The target is a bacterial translation initiation factor IF-2 N-terminal domain-containing protein, possibly just one domain of it.

Target sequence: AKRDDAAEAMGEETTEDNKLQVTEFVTVSELANLMDVSFADVIDKCMNLGIMVSINQRLDAEVIELVASEYGFEVEFIGLEDAEEMEEE

Starting nanobody, numbered sequentially along the chain: QVKLEESGGGLVQAGGSLRLSCAASGSTVSDYNMGWFRQAPGKEREFVADIIEDSDETYYADSVKGRFTIYRDNYKNTVYLQMNSLKPEDTAVYYCNANRAYSYENYWGQGTQVTVSS

Every structure and outcome here is a computer prediction, and none has been measured in a lab.

## Mutant 1: D50R

With D50R, is binding to the target tightened or loosened? Loosened, by the prediction. The binder's D50, in CDR2, only grazes target S54 and I55. The mutant has no reliable pose, perhaps because the long, positive arginine fits poorly there.

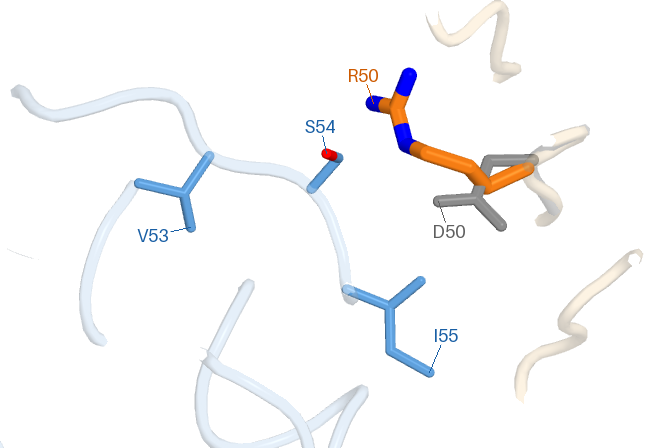
D50R overlaid on the parent's pose near target V53, S54 and I55, with the old side chain gray, the new one orange and target residues blue. Each close-up shows one of several predicted models, with close polar atoms joined by dashes; a bond that most other predictions lack is treated as absent in the text.

## Mutant 2: Y59F, Y102W, N106L

Does combining Y59F, Y102W and N106L make a stronger or weaker binder than the parent sequence? Weaker, as modelled. The binder's Y59 (CDR2) rests against target F39 and I55, while its Y102 and N106 (CDR3) meet target R58 and M52, respectively. The greasier trio yields no dependable complex, and no single change can be blamed.

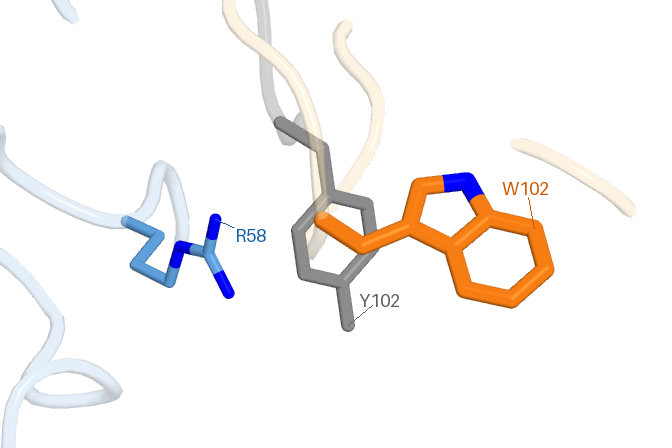
Y102W beside target R58.

## Mutant 3: I52S, R100E, Y102E

Would I52S, R100E and Y102E alter binding? No, essentially no difference is predicted. In CDR2, binder I52 lies against target I55 and N56, whereas serine hydrogen-bonds to N56. In CDR3, E100 skims target Q57 just as R100 does, and E102 loses the tyrosine's contact with target R58. New hydrogen bonds, from binder D50 to the target's I55 backbone and binder N99 to target Q57, may offset the lost packing.

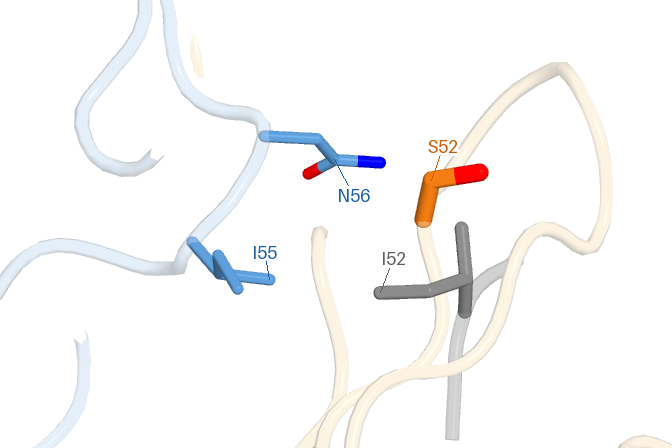
I52S beside target I55 and N56.

## Mutant 4: Y59R

Does Y59R tighten or loosen binding? It is predicted to loosen it. The tyrosine's contact with target F39 and I55 gives way to an uncertain pose. A charged side chain probably suits this hydrophobic patch poorly.

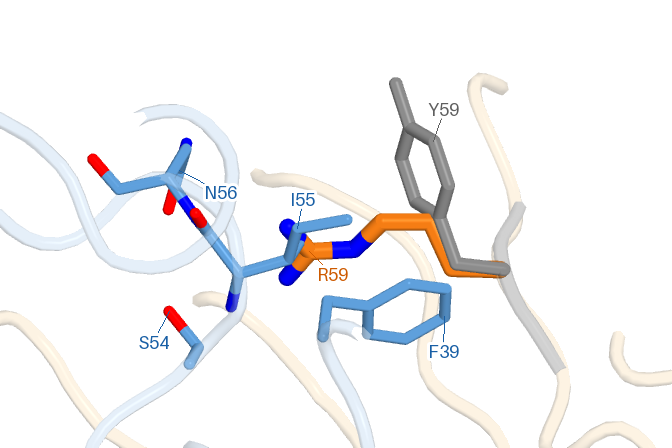
Y59R overlaid on the parent's pose near target F39, S54, I55 and N56.

## Mutant 5: N99D

Is the N99D mutant a stronger or weaker binder? Weaker, by computation. Binder N99, in CDR3, lightly touches target S54 and Q57, and with aspartate no clear binding mode emerges. Shape hardly changes, so the likely cost is losing a hydrogen-bond donor or bringing negative charge toward an acidic target.

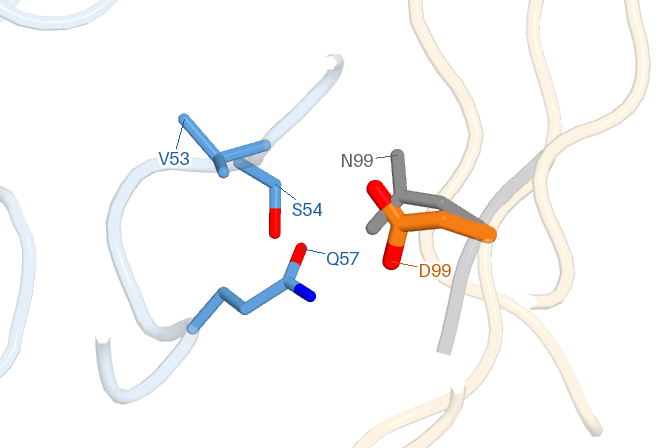
N99D overlaid on the parent's pose near target V53, S54 and Q57.

## Mutant 6: N33T, Y59M, S103L

Would N33T, Y59M and S103L make any difference to binding? Yes, it is expected to weaken. In the parent sequence, N33 (CDR1) hydrogen-bonds to target S54, Y59 covers target F39 and I55, and S103 (CDR3) has a backbone hydrogen bond with target Q57. The mutant cannot be placed reliably, and the three effects cannot be separated.

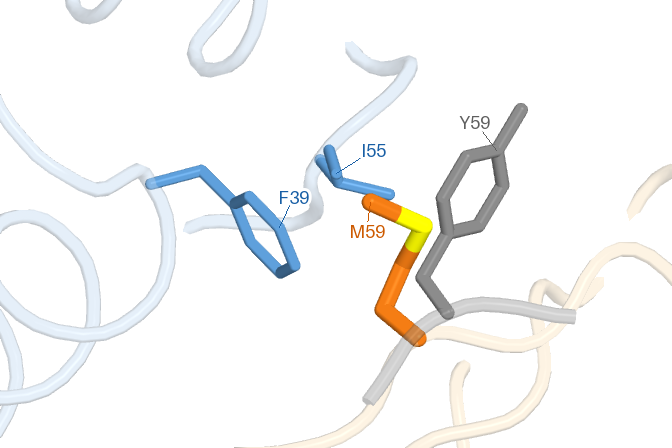
Y59M beside target F39 and I55.

## Mutant 7: N33Q

With N33Q, is binding tightened or loosened? Loosened, in the model, which leaves the pose in doubt. Glutamine keeps the amide but adds a carbon, and may overreach the spot where binder N33 hydrogen-bonds to target S54.

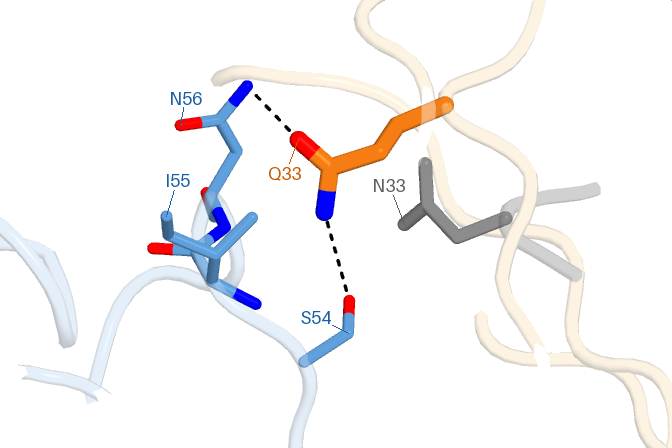
N33Q beside target S54, I55 and N56.

## Mutant 8: D50I, S103R, Y104F

Is a mutant with D50I, S103R and Y104F stronger or weaker than the parent sequence? Predicted binding is weaker. Binder Y104, in CDR3, nestles against target I51, V53, D60 and V63 and hydrogen-bonds to the D60 backbone. Phenylalanine lacks its hydroxyl, but with binder positions 50 and 103 also altered and no trustworthy pose, the cause stays open.

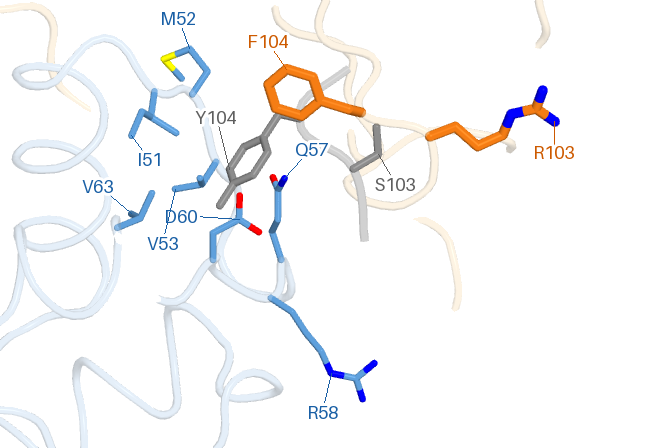
Y104F and S103R overlaid on the parent's pose near target I51, M52, V53, Q57, R58, D60 and V63.

## Mutant 9: N33P, Y59R, Y104T

Would N33P, Y59R and Y104T affect binding? Yes, weaker binding is predicted, with no settled pose. The changes remove the amide facing target S54 and two rings that lie on hydrophobic target residues. Y59R is unfavorable alone, so this says little about the other two.

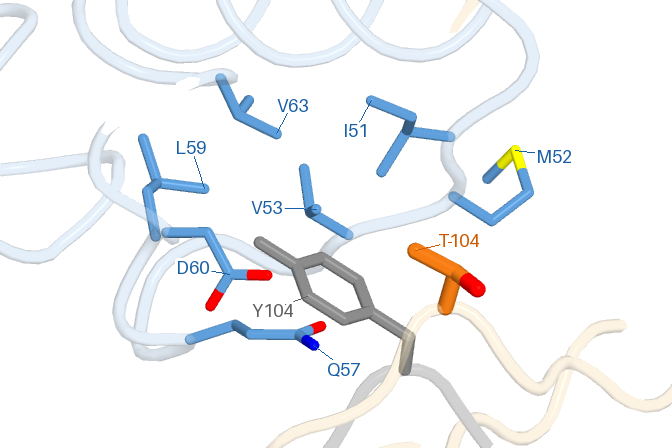
Y104T overlaid on the parent's pose near target I51, M52, V53, Q57, L59, D60 and V63.

## Mutant 10: Y59V

Does Y59V tighten or loosen the hold on the target? The modelled hold loosens, and the docking becomes uncertain. Valine is hydrophobic, like target F39 and I55, so that property alone seems insufficient. Its branched shape may fit poorly.

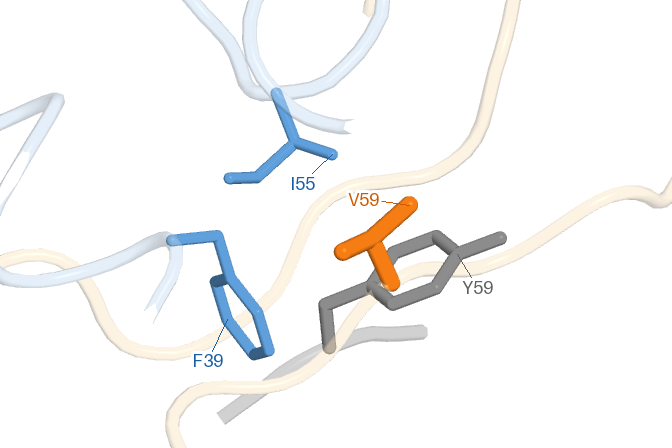
Y59V beside target F39 and I55.

## Mutant 11: Y59W

Is Y59W a stronger or weaker binder? Neither, as it is predicted to be about on par with the parent sequence. Tryptophan leans on target F39 and I55 as tyrosine does, and its larger ring finds no new partner.

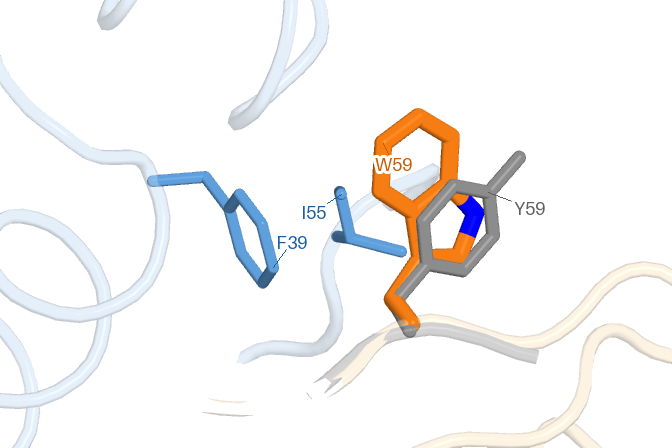
Y59W beside target F39 and I55.

## Mutant 12: N106D

Would N106D leave the nanobody binding any differently? Yes, more weakly, by the prediction. Binder N106 sits against target M52, whereas the mutant finds no convincing pose. A negative charge beside that nonpolar side chain is plausibly costly.

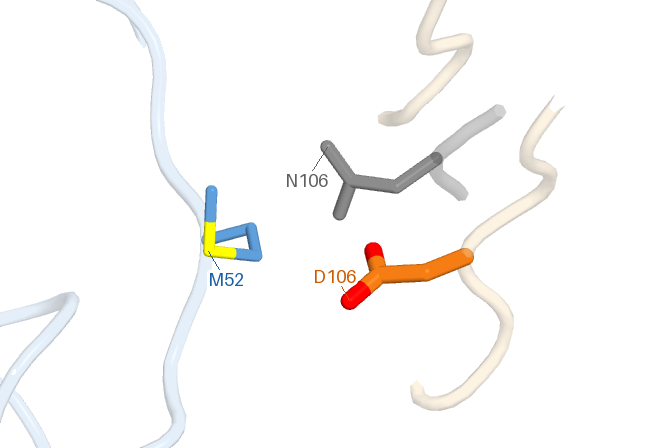
N106D beside target M52.

## Mutant 13: Y59P

With Y59P, is binding tightened or loosened? Tightened, according to the model, and this becomes the parent sequence. Proline keeps the contact with target F39 and I55, while binder D50 replaces binder N33 as a hydrogen-bond partner of target S54. These contacts do not clearly explain the gain, though proline's rigid ring may favor a suitable backbone shape.

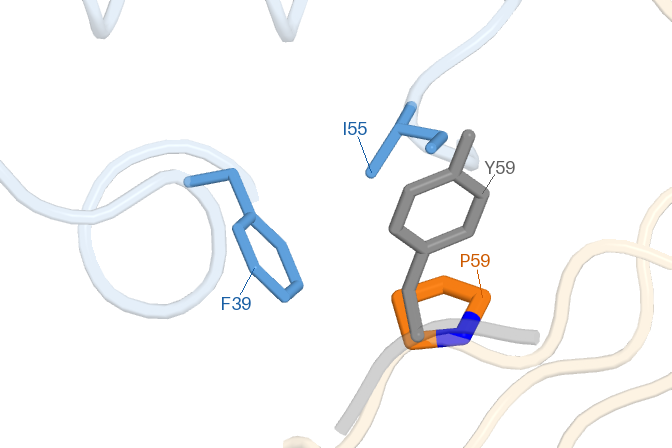
Y59P beside target F39 and I55.

## Mutant 14: N99R

Is N99R a stronger or weaker binder than the parent sequence? Far stronger, as predicted, and the change is carried forward with Y59P. In the parent, N99 hydrogen-bonds to target S54. Arginine keeps that bond, adds one to the target's V53 backbone and lies along target M52 and V53. Its reach and hydrogen-bond donors probably suit this stretch, unlike aspartate's short, negative side chain. Binder N33 takes back the S54 bond from binder D50, while binder N33 and I52 lose their contacts with target N56.

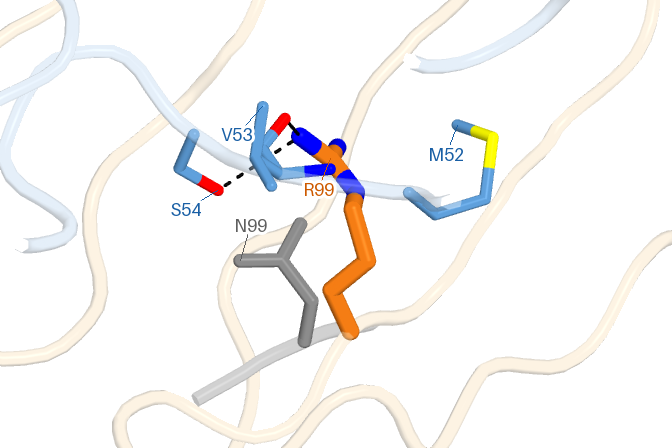
N99R beside target M52, V53 and S54.

## Mutant 15: S103R

Would S103R alter binding? Yes, it is computed to be far weaker, with no credible pose. The parent's S103 has a backbone hydrogen bond with target Q57, which does not explain why the side chain matters so much. Arginine may disturb the shape of CDR3.

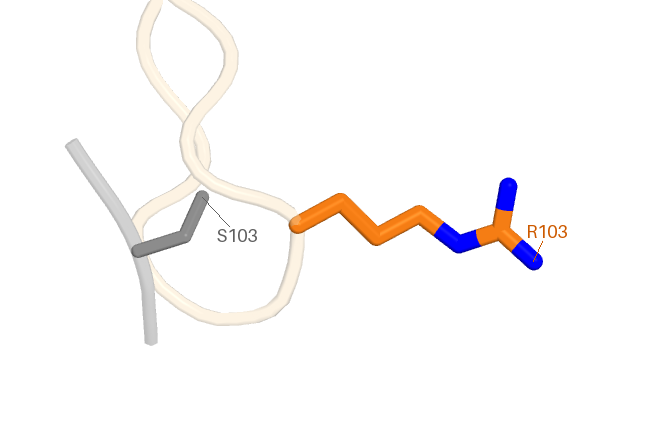
S103R overlaid on the parent's pose, with no target residue close enough to draw.

## Mutant 16: I52L, D54G, Y104D

With I52L, D54G and Y104D, is binding tightened or loosened? Tightened, in the prediction, and all three are kept. Binder I52 presses on target I55, whereas leucine only brushes S54, I55 and N56. In CDR2, D54G removes a faint contact with target N56, and in CDR3, Y104D gives up packing against target I51, V53 and V63. Meanwhile, binder Y102 settles against target Q57 and hydrogen-bonds to the R58 backbone. That shift may outweigh the losses, but no single change can be credited.

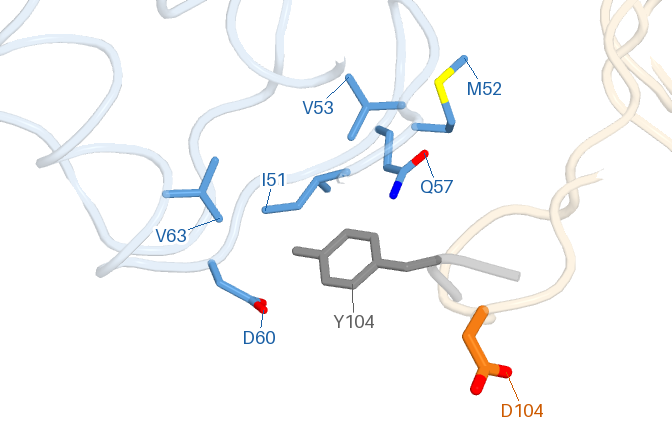
Y104D near target I51, M52, V53, Q57, D60 and V63.

## What the target wants

The best design carries I52L, D54G, Y59P, N99R and Y104D, and is predicted to bind far better than the start, with a confidently modelled interface.

Final sequence: QVKLEESGGGLVQAGGSLRLSCAASGSTVSDYNMGWFRQAPGKEREFVADILEGSDETPYADSVKGRFTIYRDNYKNTVYLQMNSLKPEDTAVYYCNARRAYSDENYWGQGTQVTVSS

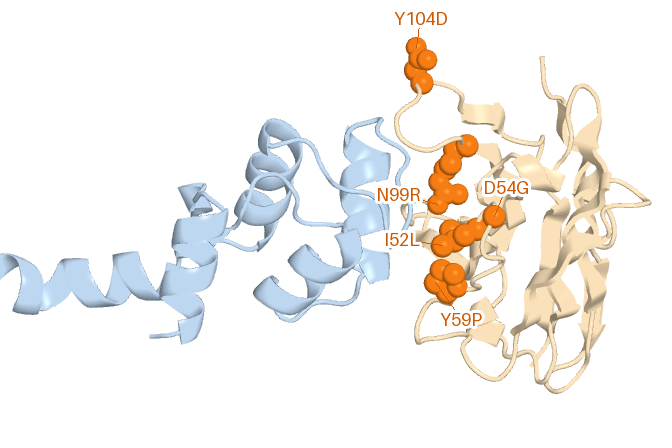
The final complex, with the target pale blue, the binder pale orange and side chains that differ from the start as orange spheres.

The predictions favor a binder that covers the target's hydrophobic face and hydrogen-bonds to the adjoining loop. Binder framework residues F37, R45, F47 and W108, all left unchanged, together cover target F39, A40, I43, M47 and M52. Against target F39 and I55, binder position 59 does best with proline, while tyrosine and tryptophan are about equal.

Along the loop, the largest predicted gain comes from arginine at binder position 99, which reaches target M52, V53 and S54. The models also favor asparagine at binder 33 for target S54, neutral asparagine at 106 beside target M52, and a small serine at 103. Binder Y102 engages target Q57 and R58, while the ring at 104 is dispensable, at least alongside I52L and D54G.

The predictions argue against arginine at binder positions 50, 59 and 103, aspartate at 99 and 106, valine at 59 and glutamine at 33. Although the target is acidic, they favor positive charge only selectively, where the side chain also packs and finds hydrogen-bond partners.